# A minibinder against a DUF1566 domain-containing protein

The starting design was a 68-residue minibinder lying against a DUF1566 domain-containing protein, its target. All structures and effects on binding described here are estimates from computation, and none was measured.

Target sequence: MSTTALQATFPAPDLSEGEIYVGVIANTAGELHHVVLLPGDNEGASWQDQMNWAKSVGGDLPTRIEHLFLLTNHRGQFERDAYWSNEPDTDPGYSGWAWFQYFDIGSQTSTRQSYELRARAVRRLSIQSFGNSDSAAPCSSEVSA

Starting binder sequence: MKTFKLSEAKIKTIKSIIEELESQGVEVQIVITPEDADNGSFVVGVRDEDDNVKVYVYKGGKLTEFKN

Modelled complex:
């Protein structure tokens, strides 16, 4: 049983009102999940306050990569402003800093976590195989599309 | 719940891109949208060994770094 999670068919989640489907994230390790942009755009607050806000609305702040995905395909869903990511800056000289995405010009950098930037939240839903990859699967026959 | 499909050729292309980038020590994530499944484009996110992130757009047989 070595079927990878990357498959020919991807289930799309049902969306609630105001949610926008970003896509499926996949890598060679076979990890898949949906990313959905949640409604709501929280005006300027510190990084920790925005982290707390994102959880309060059922999600999380986007990662740096997720922000770039959003910039590529959903730029219009953001104000032309800076948005906090969920990533603190881990470079040794940058304790107390976190990464943000600037949706005006597309640059990405970090600043002090005390700065008040905007945020939007995403939720991630792991994709469970509905007939293909399961380590306890009852059948090992072909599963081609 | 709805599904969307990727062609076998696109899946092979995606795997080839991931394998090539990972052979360079780069962590890869690929975003696939329902629109991408229909029109032959998709987005590739990478994190390099220096913890820099970048995004490429695969379109028309080419992988182009997104800088905007």
């Amino acid at each position: 049983m070595s079927t990878t999670a990357l498959q020919a068919t991807f289930p799309a989640p049902d969306l609630s009102e105001g949610e926008i489907y970003v896509g499926v994230i996949a890598n060679t390790a076979g990890e898949l999940h949906h990313v959905v942009l949640l409604p709501g755009d929280n005006e300027g607050a510190s990084w920790q306050d925005q982290m707390n806000w994102a959880k309060s609305v059922g999600g999380d702040l986007p990662t740096r990569i997720e922000h770039l995905f959003l910039l590529t395909n959903h730029r219009g869903q953001f104000e032309r402003d800076a948005y906090w990511s969920n990533e603190p800056d881990t470079d040794p000289g940058y304790s107390g800093w976190a990464w943000f995405q600037y949706f005006d010009i597309g640059s990405q950098t970090s600043t002090r976590q005390s700065y008040e930037l905007r945020a939007r939240a995403v939720r991630r839903l792991s994709i469970q195989s509905f007939g293909n990859s399961d380590s306890a699967a009852p059948c090992s026959s072909e599963v081609s599309a | 719940m709805k599904t969307f499909k990727l062609s076998e050729a696109k899946i092979k292309t995606i795997k080839s891109i991931i394998e090539e980038l990972e052979s360079q020590g780069v962590e890869v994530q690929i975003v696939i949208t329902p629109e991408d499944a229909d029109n032959g484009s998709f987005v590739v996110g990478v994190r390099d060994e220096d913890d820099n992130v970048k995004v490429y757009v695969y379109k028309g047989g080419k992988l182009t770094e997104f800088k905007n």

The binder was held partly by main-chain hydrogen bonds. Its K2, F4 and L6 paired with target A12, F10 and A8, while I30 and I32 in its second strand paired with target A26 and V24. Binder V31, V43, V53, V55 and F66 rested against the target helix spanning R64 to N73. Salt bridges joined binder D51 to target R64 and binder R47 to target E87.

Each variant was made from the working design, the best one up to that point, and compared with it. All substitutions are in the binder.

## V43->N

Predicted binding by the V43->N variant surpassed that of the starting design. In the binder's third strand, valine had packed against target F69. Asparagine kept that contact and added a hydrogen bond to target N73, suggesting that a small amide suits this border between aromatic and polar surface. The variant became the working design.

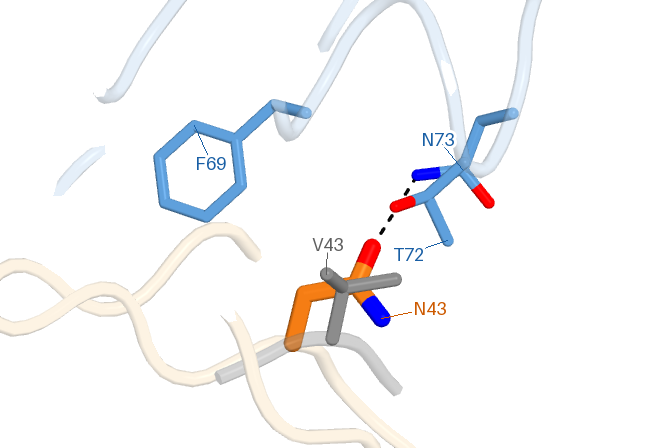
V43->N beside target F69, T72 and N73, with the old side chain gray, the new one orange and target residues blue. Dashes in these pictures mark polar contacts in a single prediction; the description keeps to bonds found in a majority of the models.

## V31->N

The computed effect of V31->N was strongly affinity-enhancing. Both side chains at this second-strand position lay against target I25 and F69, but the variant gained a hydrogen bond from the backbone of binder V28 to target T28. The strand may have settled more favorably, although the local contacts do not explain so large a gain. N31 was carried forward.

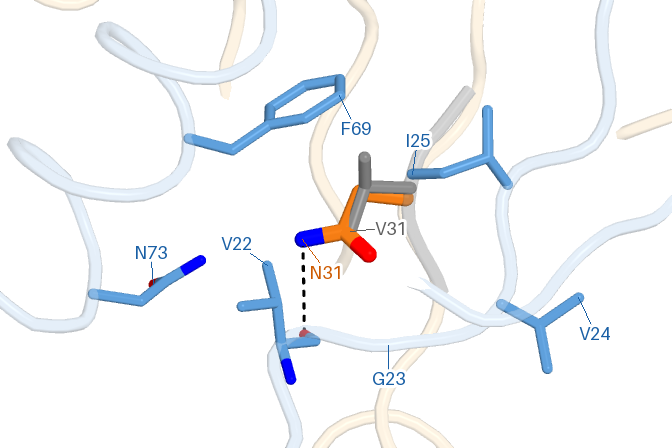
V31->N with target V22 through I25, F69 and N73.

## E27->S + I30->Q

When E27->S + I30->Q was modeled, the complex was greatly destabilized. In the second strand, binder E27 had only grazed target T28, and serine made no lasting contact. Q30 retained the main-chain bond to target A26, but packing was lost between binder T3 and target P11, and between binder I11 and target A8. Replacing a branched hydrophobic residue with a polar one may have unsettled the strand, though the substitutions were not separated. Neither was kept.

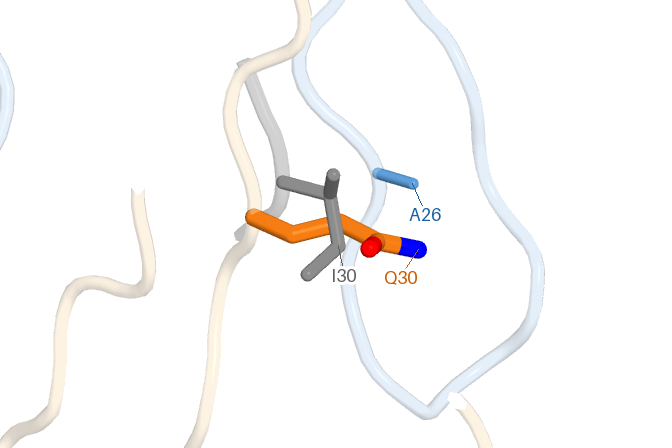
I30->Q next to target A26.

## L6->Q

The L6->Q variant was expected to bind more weakly than the working design. Leucine, in the loop after the first strand, had packed on target F10 and bonded through its backbone to target A8. Glutamine made no stable contact, and the main-chain bonds from binder K2 and F4 to target A12 and F10 also disappeared. A hydrophobic side chain here apparently helped seat the whole amino-terminal segment, and L6 stayed.

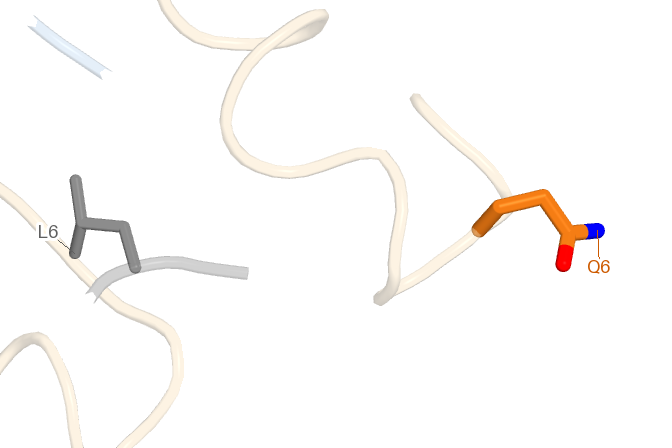
L6->Q, with the old binder superimposed on the new pose and no target residue near enough to draw.

## F4->L + Q29->K

Modeled binding by the F4->L + Q29->K variant fell far short of the working design's. In the first strand, L4 preserved phenylalanine's backbone bond to target F10 and its packing on F10 and V24. In the second, K29 kept glutamine's contacts with target I25, I65 and F69 and also reached N27. Binder T3 left target P11, and binder N68 left target I105. A charge amid hydrophobic residues could be costly, but this pair alone could not establish the cause. It was discarded.

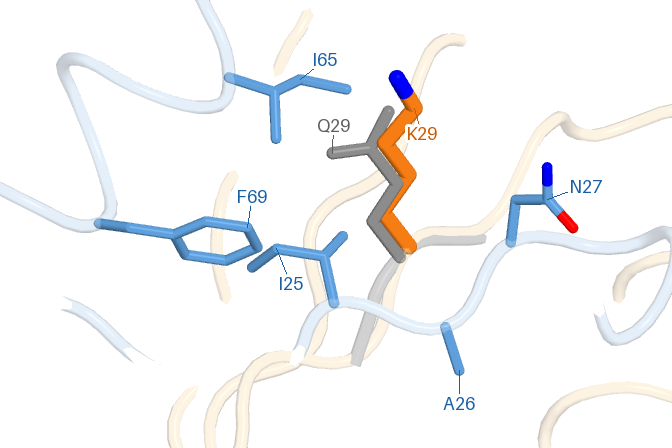
Q29->K among target I25, A26, N27, I65 and F69.

## L6->M + K15->L

The prediction for L6->M + K15->L was reduced affinity. Methionine kept the backbone bond to target A8 but lost leucine's packing on F10. In the binder's helix, K15 had brushed target T4, whereas leucine found no regular partner. Contacts from binder I11 to target A8 and from binder V28 to target T28 also lapsed. Methionine may fit less well than leucine, though K15->L could have contributed. The working design was unchanged.

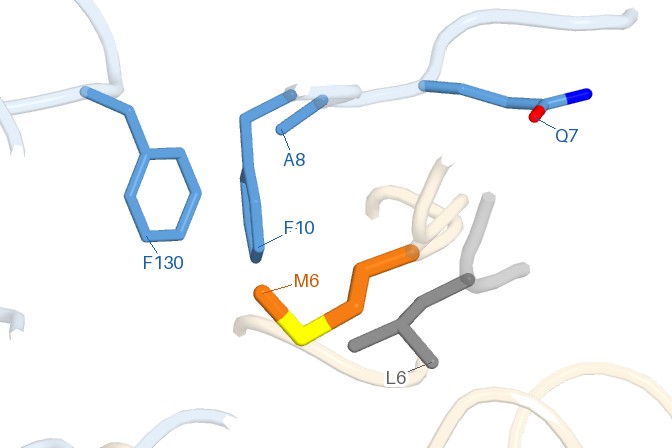
L6->M with target Q7, A8, F10 and F130.

## L6->E

Modeling L6->E destabilized the complex. Like glutamine, glutamate gave up leucine's contacts with target A8 and F10, and binder K2 and F4 again lost their main-chain pairing. Since the neutral and charged side chains behaved alike, lost hydrophobic character was a likelier cause than charge itself. Leucine was retained.

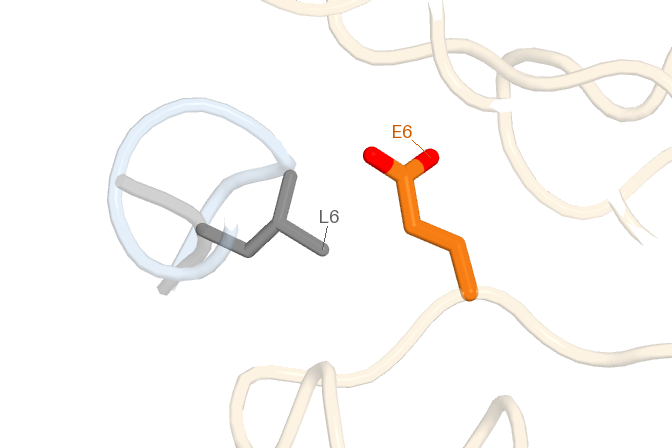
L6->E, with the previous binder overlaid on the new pose and no target residue within drawing range.

## I30->L

The I30->L variant was predicted to bind less tightly than the working design. The backbone bond to target A26 survived, but neighboring binder Q29 stopped packing on target F69. Leucine is about as hydrophobic as isoleucine but lacks the branch at the beta carbon that favors strands, so local conformation may have mattered. The substitution was not adopted.

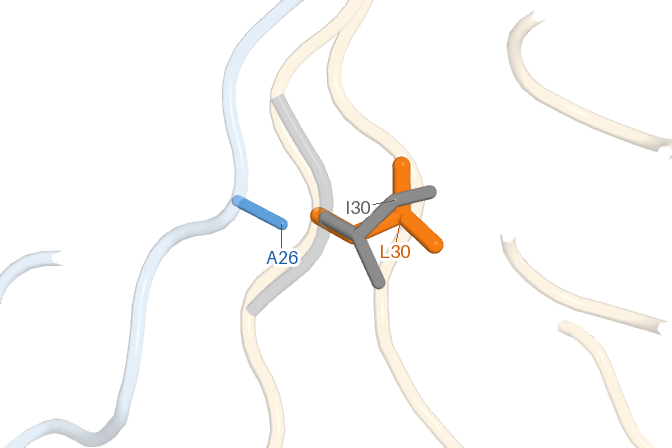
I30->L alongside target A26.

## I32->A + F66->L

Computed binding by the I32->A + F66->L variant trailed the working design's by a wide margin. A32 kept the second strand's backbone bond to target V24. Near the binder's carboxyl terminus, F66 had covered target L71 and T72, whereas leucine reached only T72. Hydrogen bonds from binder V28 to target T28 and from binder N68 to the backbone of target I105 were lost. Both substitutions removed hydrophobic bulk, and either could have been responsible. Both were dropped.

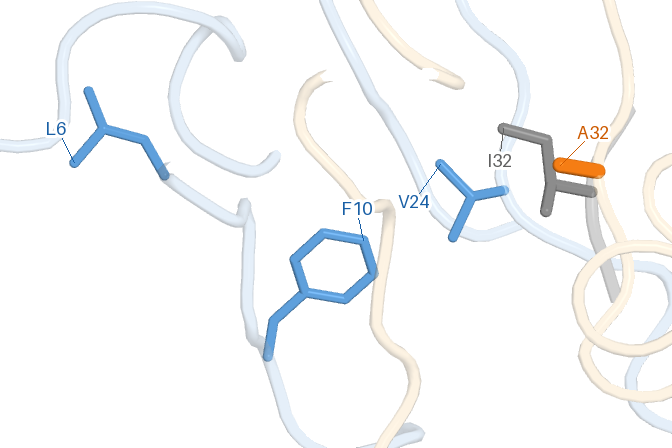
I32->A facing target L6, F10 and V24.

## K2->R + V55->Q

K2->R + V55->Q was predicted to be roughly affinity-neutral. Arginine preserved the amino-terminal backbone bond to target A12. In the fourth strand, Q55 kept valine's packing on target L68 and F69 and added a hydrogen bond to T72. Binder F66, however, lost target L71, and binder N68 lost target I105. Gains and losses may have canceled, and the working design stood.

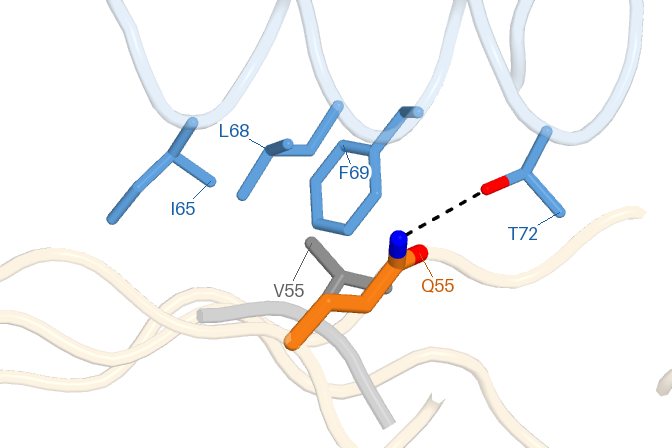
V55->Q with target I65, L68, F69 and T72.

## K2->M

With K2->M modeled, the stability of the complex was essentially unaffected. Methionine maintained the backbone bond to target A12 and added packing on target Y21, without evident benefit. This loop position seemed to contribute mainly through its main chain, and K2 remained.

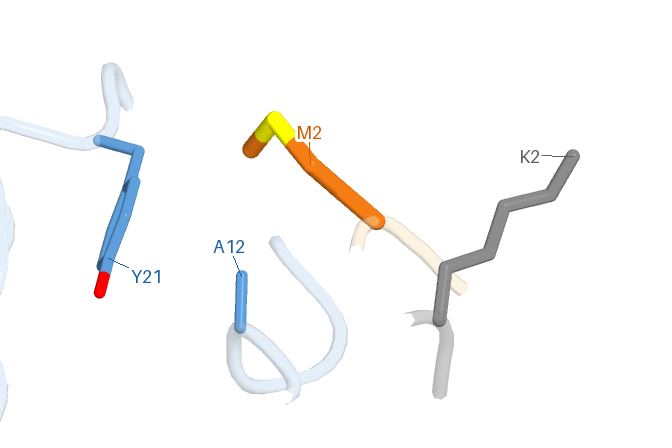
K2->M near target A12 and Y21.

## E22->K + T33->P

The E22->K + T33->P variant was expected to bind much more strongly than the working design. In the binder's helix, lysine packed on target T28 as glutamate had. Proline, just after the second strand, kept threonine's glancing contacts with target V22 and G23 and also skimmed N73. Binder I32 gained packing on target V24, while binder T3, L6 and N68 lost packing on target P11, F10 and I105, respectively.

Proline may have stiffened the end of the strand in a useful conformation, or the charge reversal may have helped. Their contributions were not isolated, and both entered the working design.

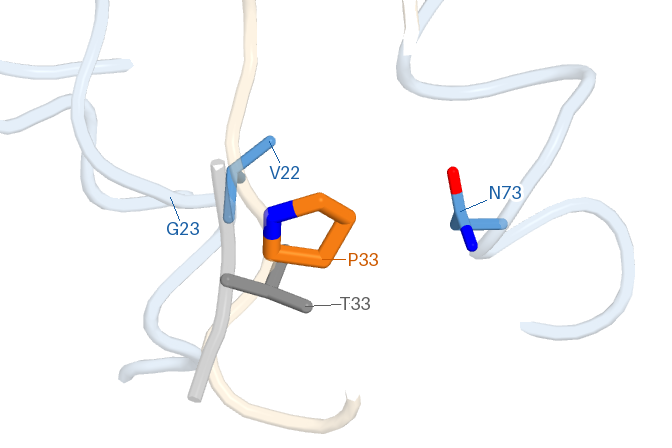
T33->P beside target V22, G23 and N73.

## I30->F

Predicted binding by the I30->F variant lagged behind that of the working design. Phenylalanine added packing on target A26 to the existing backbone bond, and binder L6 regained target F10, but binder I32 lost its packing on target V24. Like leucine, phenylalanine lacks a beta branch and may have supported the strand less well. I30 stayed.

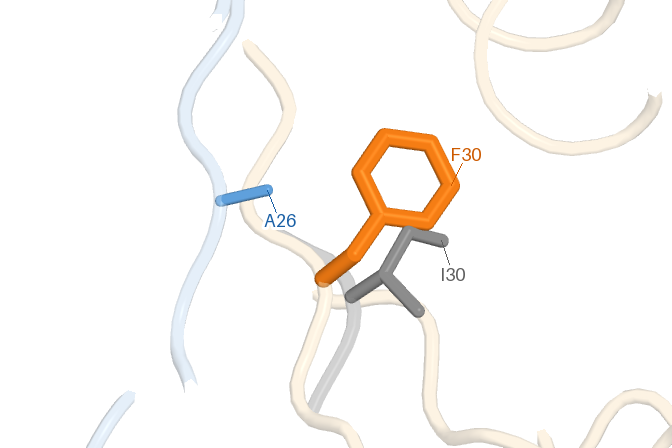
I30->F against target A26.

## P34->Y

The modeled effect of P34->Y was affinity-reducing. Both residues packed on target Y21 from the loop after the second strand, so the contacts offered no explanation. Proline's restriction of the backbone may have been worth more than a larger ring, and it was retained.

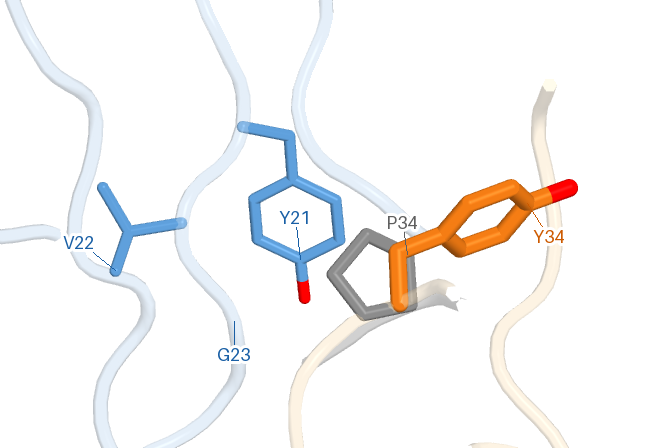
P34->Y with target Y21, V22 and G23.

## F4->L

When F4->L was modeled alone, the complex was about as stable as before. Leucine kept the backbone bond to target F10 and packing on F10 and Y21, exchanging V24 for A12. Binder L6 and N68 regained packing on target F10 and I105. This tolerance pointed toward Q29->K as the problem in the earlier pair, although the working design had since changed. F4 was kept.

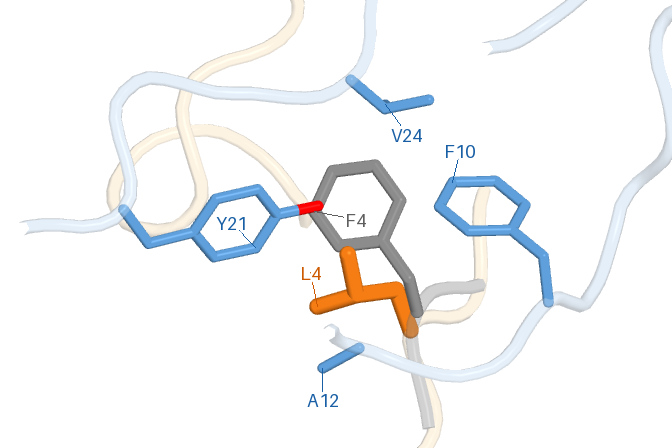
F4->L among target F10, A12, Y21 and V24.

## I30->V

The I30->V variant was expected to bind on par with the working design. The backbone bond to target A26 persisted, and binder T3 gained packing on target T9. Valine shares isoleucine's beta branch, which supported the inference that shape near the backbone mattered more than size. The working design was not replaced.

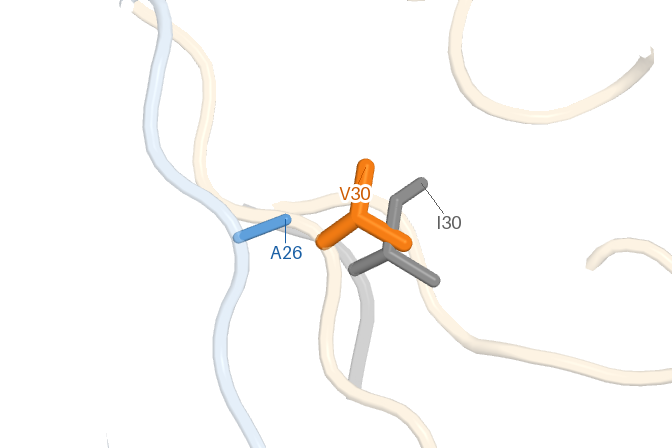
I30->V next to target A26.

## The resulting design

The best design overall carried V43->N + V31->N + E22->K + T33->P. Its interface was modeled with confidence, and its predicted binding far exceeded that of the start.

Final binder sequence: MKTFKLSEAKIKTIKSIIEELKSQGVEVQINIPPEDADNGSFNVGVRDEDDNVKVYVYKGGKLTEFKN

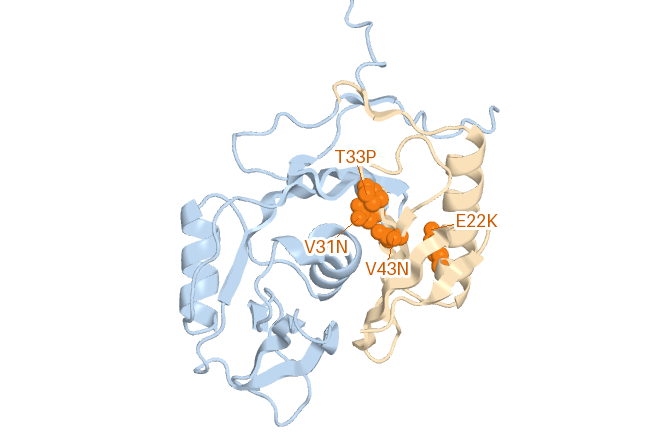
The whole final complex, with the target pale blue, the binder pale orange and side chains that differ from the start as orange spheres.

## What the target wants from a binder

The predictions favored main-chain pairing along two stretches: binder positions 2, 4 and 6 with target A12, F10 and A8, and binder positions 28, 30 and 32 with target T28, A26 and V24. In the binder, this went best with leucine at 6, a beta-branched isoleucine or valine at 30, and proline at 34. Position 4 accepted phenylalanine or leucine, and position 2 was permissive.

Facing target F69, the predictions favored asparagine over valine at binder 31 and 43, the latter reaching target N73. Binder K22 and P33 were favored as a pair. Binder V53, V55 and F66 covered the target helix, and the salt bridges from binder D51 and R47 to target R64 and E87 persisted, though their importance was not tested.

The predictions argued against polar residues at binder 6, leucine or phenylalanine at 30, and tyrosine at 34. Paired substitutions also cautioned, less firmly, against lysine at 29, glutamine at 30 and shrinking I32 and F66 together. An added contact did not reliably improve predicted binding when packing elsewhere was lost.